Side-chain changes in a nanobody against a winged helix protein

The starting design is a nanobody modelled against a winged helix DNA-binding domain-containing protein from Bacteroidota, lying across a helix near the target's C-terminus and reaching its N-terminal loop. All structures and effects on binding described here are computed, not measured in a laboratory.

Target sequence: MFKELDPLLHSQLRLAVMSILLSVEEAEFVYIKEKTNATAGNLSVQLDKLNEAGYIEIEKGFAGKKPRTVCRITDKGRLAMEEYVNTLRQYINI

Starting nanobody: QVQLQESGGGLVQPGGSLRLSCAASGFTFSSYSMNWVRQAPEKGLEWVSAISNYLNRTYYKDSVKGRFTVSRDNAKNTLYLQMNSLKPEDAAQYYCAKSTHGFDTELMYRGQGTQVTVSS

A model of the two together, with the target as the first chain:
Amino acid sequence: MFKELDPLLHSQLRLAVMSILLSVEEAEFVYIKEKTNATAGNLSVQLDKLNEAGYIEIEKGFAGKKPRTVCRITDKGRLAMEEYVNTLRQYINI
Amino acid sequence: QVQLQESGGGLVQPGGSLRLSCAASGFTFSSYSMNWVRQAPEKGLEWVSAISNYLNRTYYKDSVKGRFTVSRDNAKNTLYLQMNSLKPEDAAQYYCAKSTHGFDTELMYRGQGTQVTVSS
């Protein structure tokens, strides 16, 4: 019997975001947007969903006088990614 | 059927320590990540810590990092939480929990809980 995959992580954009943050721990919004080739609006919505679940933290601030948004993976997010990958192994013979 | 039984709660002064245990049965314990969650009066469930079934990696809410240590003994089907440097904000009913998928978006199996009270 296949376990359910985490619906929050079973999304191309949200999975990519979490994968990036797992690799670098934290990243600016602009960097994530570039790496995912997402629109700013869609990315913002998906980051909010990840933040509401507690998988990431979002810190809004400034670099000098320019607005700057930094996203950071949480330990809850790290666990969620580990469980997602382990569950996916049941679907894919790897 | 899944059964989880927490123990080890009690009353301590700020700065004190407690060790919680959770006896598990009715599932293959070693095949699942296990979690500690807590609930203060009139508040929702708050995820505290987890230990994965893959390489026994440990995960903590930022506010408890460095003070709490989660561990498991798969031979005894038991989950532990060592809580040091306890603060009044740590007072809550503590539950061990087994998630079906994700840890906050679906119904979790959890026990009856054990009460932790921190008072001066």

Numbering is sequential along each chain, not by an antibody scheme. The binder's Ser33 hydrogen-bonds to target Glu83, and its Ser52 and Tyr59 to target Glu82, while its Phe103 rests on target Leu79 and Ala80. From the framework, Trp47 covers target Asp75 and Lys76, and Lys65 forms a salt bridge with that aspartate. The binder's Tyr32 and His101 meet target Lys3 and Glu4, respectively. Each step makes one change to the template, the best binder so far.

Step 1. Grafting Ala50Tyr onto the template is predicted to loosen its grip greatly. This CDR2 alanine only grazes target Leu79, and with tyrosine no reliable pose emerges. The ring probably needs more room than the interface offers.

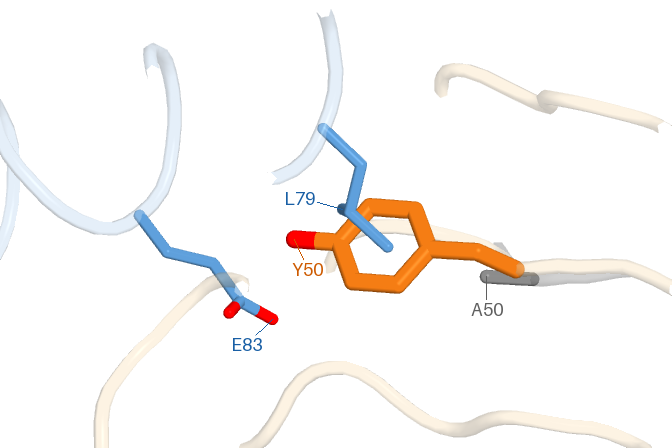
Ala50Tyr laid onto the template's pose, with the old side chain gray, the new one orange, and target Leu79 and Glu83 blue. These views use one predicted model apiece and draw its polar contacts as dashes; the description keeps to bonds found in a majority of the models.

Step 2. Predicted binding after Ser33Asp is far worse than the template's. The CDR1 serine hydrogen-bonds to target Glu83, whereas the variant cannot be placed confidently. Aspartate presumably replaces a hydrogen-bond donor with a repelling negative charge.

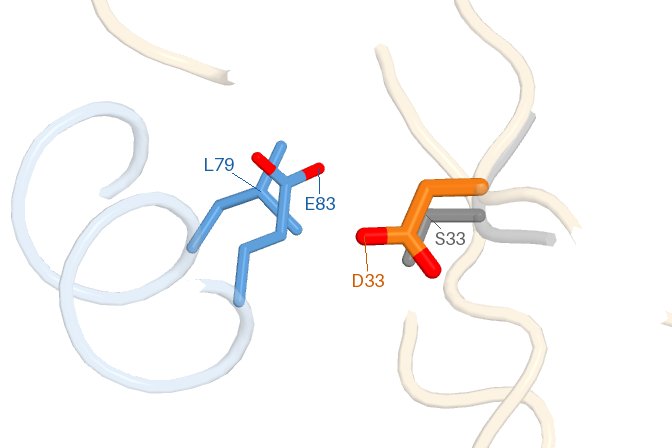
Ser33Asp beside target Leu79 and Glu83.

Step 3. Tyr54Arg leaves the nanobody an about equally good binder in the prediction, so the template stands. The CDR2 ring lies against target Glu82 and Asn86; arginine instead approaches the like-charged target Arg89. New packing of binder Lys65 on target Asp75 may offset the cost.

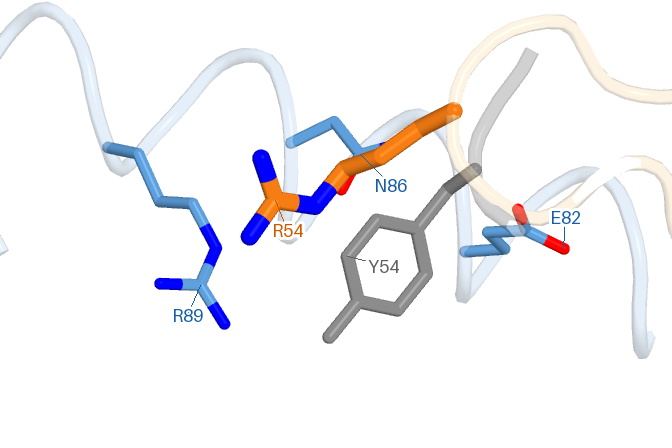
Tyr54Arg with target Glu82, Asn86 and Arg89.

Step 4. If Tyr59Trp is made, binding is expected to be much poorer. This CDR2 tyrosine fits against target Asp75, Arg78 and Leu79 and hydrogen-bonds to Glu82. Tryptophan gives no dependable pose, perhaps because it is larger and lacks the hydroxyl.

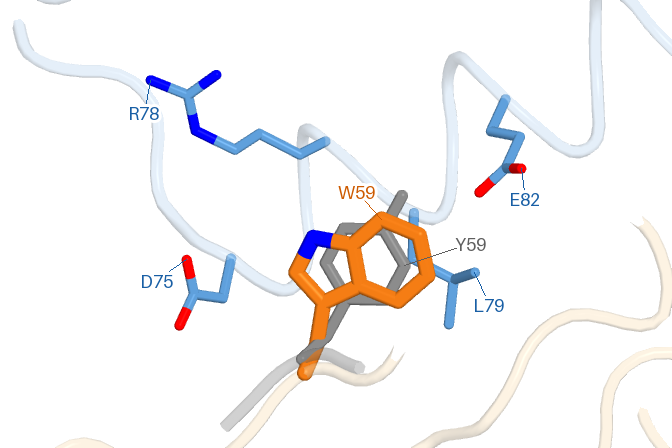
Tyr59Trp among target Asp75, Arg78, Leu79 and Glu82.

Step 5. Introducing Ala50Arg sharply weakens the template's modelled grip. Alanine's light touch on target Leu79 gives way to an uncertain placement of the whole binder. Since arginine and tyrosine fare alike here, their shared bulk is the likely cause.

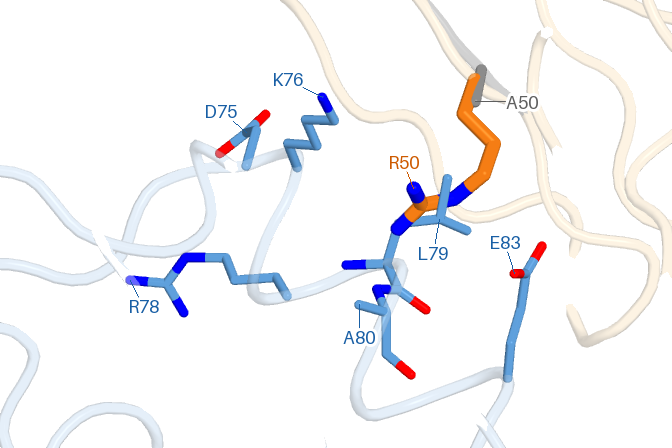
Ala50Arg laid onto the template's pose, with target residues including Leu79 and Glu83.

Step 6. Computed binding after Ser52Asp falls far below the template's. The CDR2 serine hydrogen-bonds to target Glu82, and the variant has no convincing pose. As at position 33, two carboxylates would probably face each other.

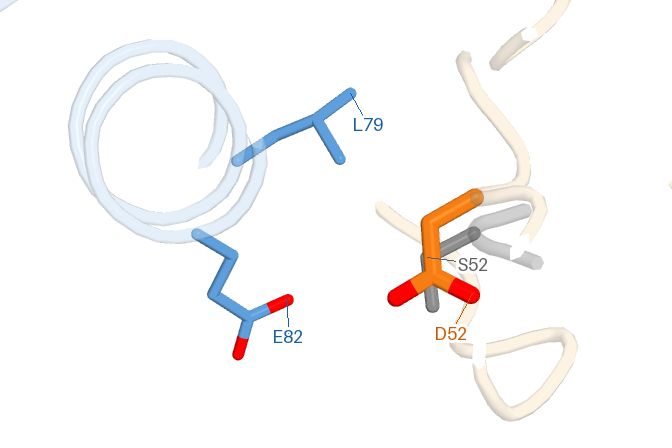
Ser52Asp beside target Leu79 and Glu82.

Step 7. Ser52Gly makes the nanobody a far weaker predicted binder. Glycine removes the hydroxyl that bonds to target Glu82, and the pose becomes unreliable. Because it adds neither bulk nor charge, the hydroxyl itself seems important, although extra backbone flexibility may contribute.

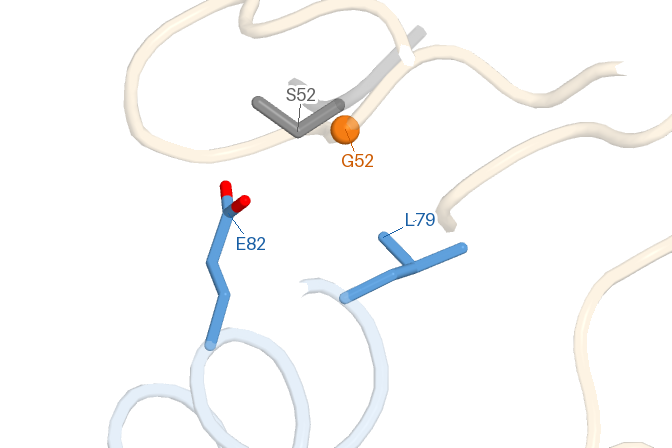
Ser52Gly beside target Leu79 and Glu82.

Step 8. With Tyr54Gly, binding is expected to be poorer. The ring's packing against target Glu82 and Asn86 disappears, and glycine makes no lasting contact. Given the tolerance of arginine, this position appears to benefit from a sizeable side chain, aromatic or not.

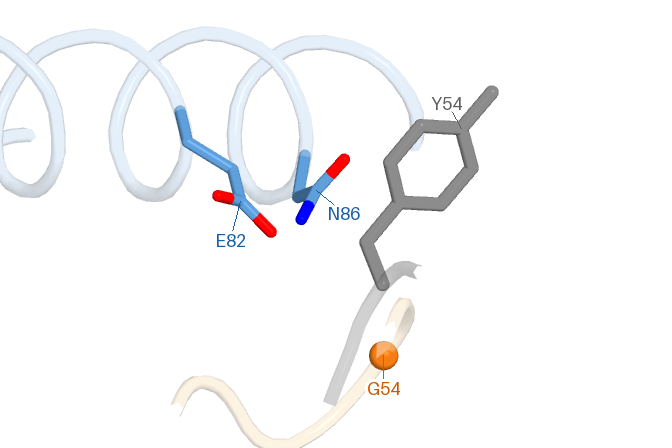
Tyr54Gly with target Glu82 and Asn86.

Step 9. Grafting His101Ala onto the template greatly improves its predicted grip, and the variant becomes the template. The CDR3 histidine both hydrogen-bonds to and packs against target Glu4; alanine keeps only the packing. Elsewhere, binder Tyr54 reaches target Arg89, and binder Leu55 gains packing and a backbone hydrogen bond with target Glu82. A smaller residue may let the whole nanobody seat better, outweighing the lost bond.

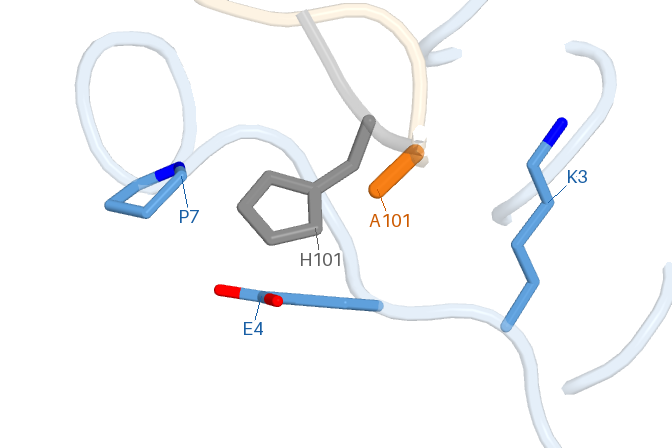
His101Ala near target Lys3, Glu4 and Pro7.

Step 10. Modelled binding after Ala101Gly is on par with the template's, and alanine stays. Glycine only brushes target Glu4, where alanine packs, but binder Tyr32 gains contact with target Lys3. Either small residue seems acceptable.

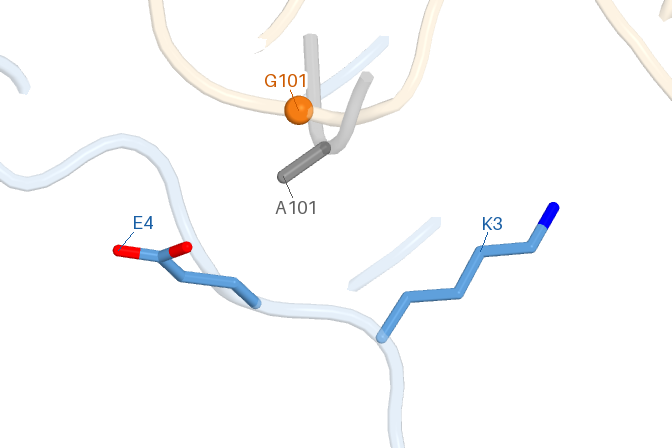
Ala101Gly near target Lys3 and Glu4.

Step 11. Tyr59Gln is predicted to leave a much weaker binder. Tyrosine's contacts with target Asp75, Arg78, Leu79 and Glu82 give way to no trustworthy pose. Glutamine can hydrogen-bond but has no ring; together with the tryptophan result, this suggests that the site needs tyrosine's particular shape and polarity.

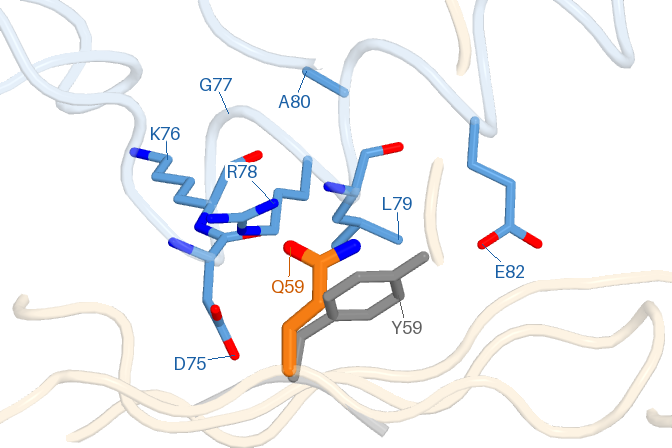
Tyr59Gln laid onto the template's pose, with target residues including Asp75, Arg78, Leu79 and Glu82.

Step 12. If Ser52Tyr is made, far poorer binding is expected. Serine bonds to target Glu82 at short range, whereas the variant cannot be confidently positioned. Tyrosine retains a hydroxyl but probably holds it too far out, on a ring too large to fit.

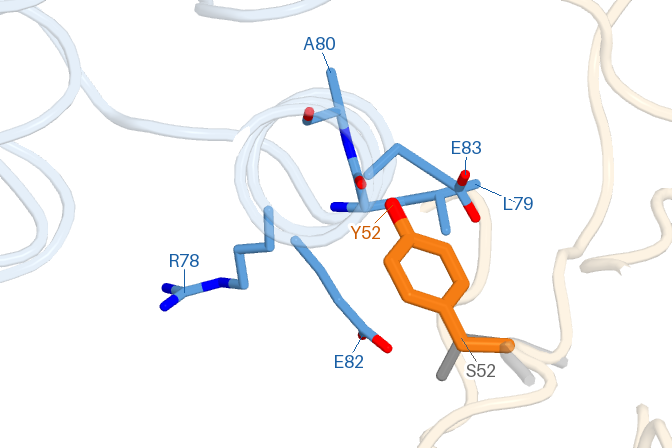
Ser52Tyr laid onto the template's pose, with target residues including Leu79, Glu82 and Glu83.

Step 13. Placing Phe103Arg in the template loosens its computed grip. In this template the CDR3 phenylalanine only skims target Tyr55, and arginine finds no stable partner. Binder Ser99 and the Ser31 backbone gain hydrogen bonds to target Glu83 and Lys3, respectively, while binder Tyr54 leaves target Arg89. A charge may be ill suited to this partly nonpolar patch.

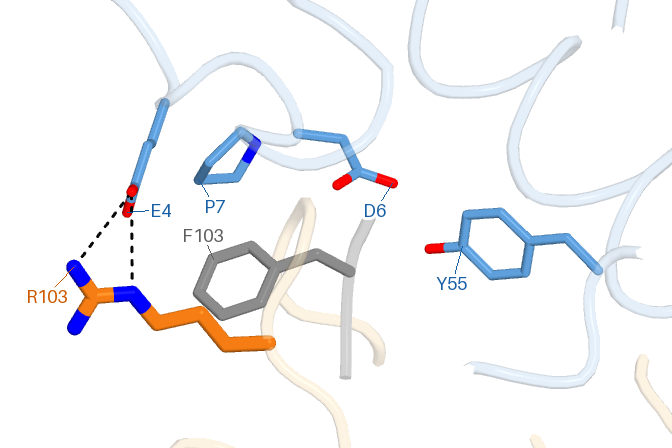
Phe103Arg with target Glu4, Asp6, Pro7 and Tyr55.

Step 14. Predicted binding after Gly102Tyr is worse than the template's. The CDR3 glycine lightly touches target Asp6 and Tyr55; tyrosine packs against target Glu4 and Pro7 and hydrogen-bonds to the former. Binder Thr105 also gains a hydrogen bond to target Lys76, while binder Tyr54 loses its packing on target Glu82. These contacts do not readily explain the decline.

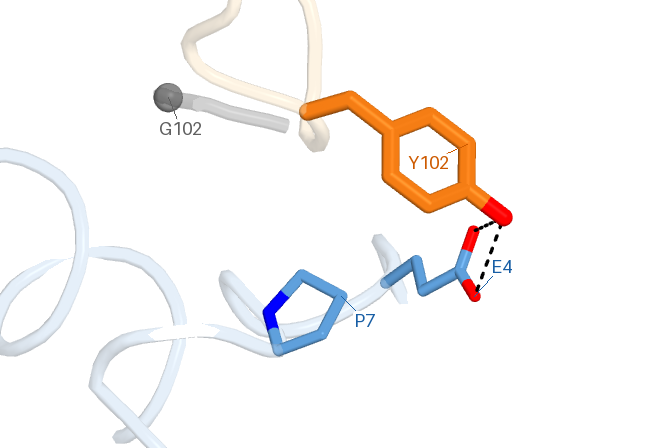
Gly102Tyr near target Glu4 and Pro7, with the template laid onto the new pose.

Step 15. Asn53Asp leaves a roughly equivalent binder in the model and is not carried forward. The CDR2 asparagine makes only glancing contact with target Glu83 and Asn86, and aspartate brings a like charge near that glutamate. Binder Tyr54 loses packing on target Glu82, while binder Ser31 gains a backbone hydrogen bond to target Lys3. The effects may balance.

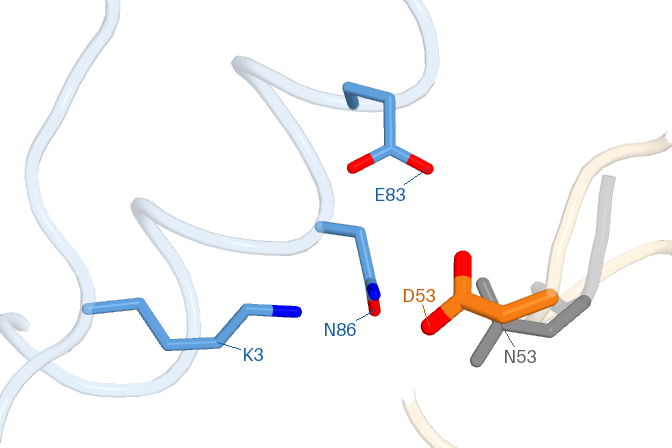
Asn53Asp with target Lys3, Glu83 and Asn86.

Step 16. With Gly102Lys, poorer binding is predicted. Glycine grazes target Asp6 and Tyr55, but lysine holds no contact despite the nearby acid. As tyrosine also does worse, the loop may depend on glycine's small size or backbone freedom.

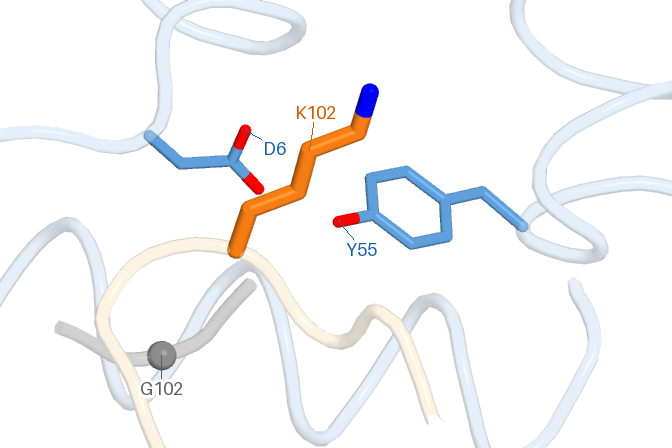
Gly102Lys near target Asp6 and Tyr55, with the template laid onto the new pose.

Step 17. Phe103Leu makes the nanobody a stronger predicted binder and is kept. Where phenylalanine only skims target Tyr55, leucine nestles against target Tyr55, Lys76, Leu79 and Ala80, with backbone hydrogen bonds to the first two. Binder Tyr54 loses its packing on target Arg89. The smaller, branched side chain apparently fits this patch better than a flat ring.

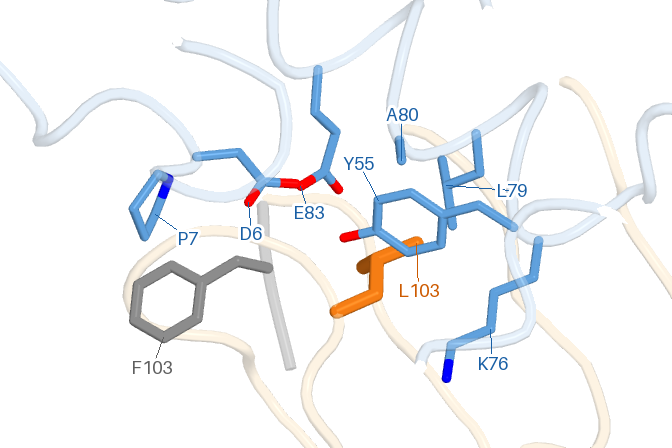
Phe103Leu among target residues including Tyr55, Lys76, Leu79 and Ala80.

The best design of the series carries His101Ala/Phe103Leu. Its interface is modelled with confidence, and its predicted binding is far better than that of the starting design.

Final nanobody: QVQLQESGGGLVQPGGSLRLSCAASGFTFSSYSMNWVRQAPEKGLEWVSAISNYLNRTYYKDSVKGRFTVSRDNAKNTLYLQMNSLKPEDAAQYYCAKSTAGLDTELMYRGQGTQVTVSS

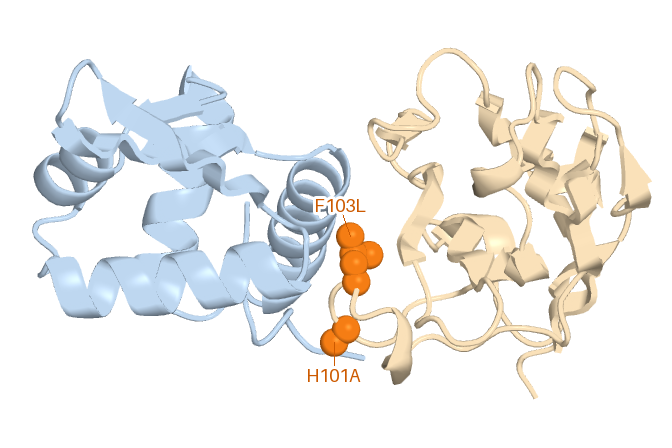
The final complex, with the target pale blue, the binder pale orange and the side chains that differ from the start as orange spheres.

The predictions favor a binder that meets the target's Glu82 and Glu83 with well-placed, neutral hydroxyls: serine at positions 33 and 52, and tyrosine at 59, whose ring also covers target Asp75, Arg78 and Leu79. Framework Trp47, Lys65 and the Tyr60 backbone engage target Asp75, and binder Tyr32 rests on target Lys3, although none of these is varied here. In CDR3, the favored pattern is a small residue at 101, glycine at 102 and a compact, nonpolar leucine at 103. Binder position 54 accepts tyrosine or arginine, and 53 tolerates aspartate.

The same predictions argue against aspartate at binder positions 33 and 52, large side chains at 50, 52, 101 and 102, glycine at 52 and 54, tryptophan or glutamine at 59, and arginine at 103.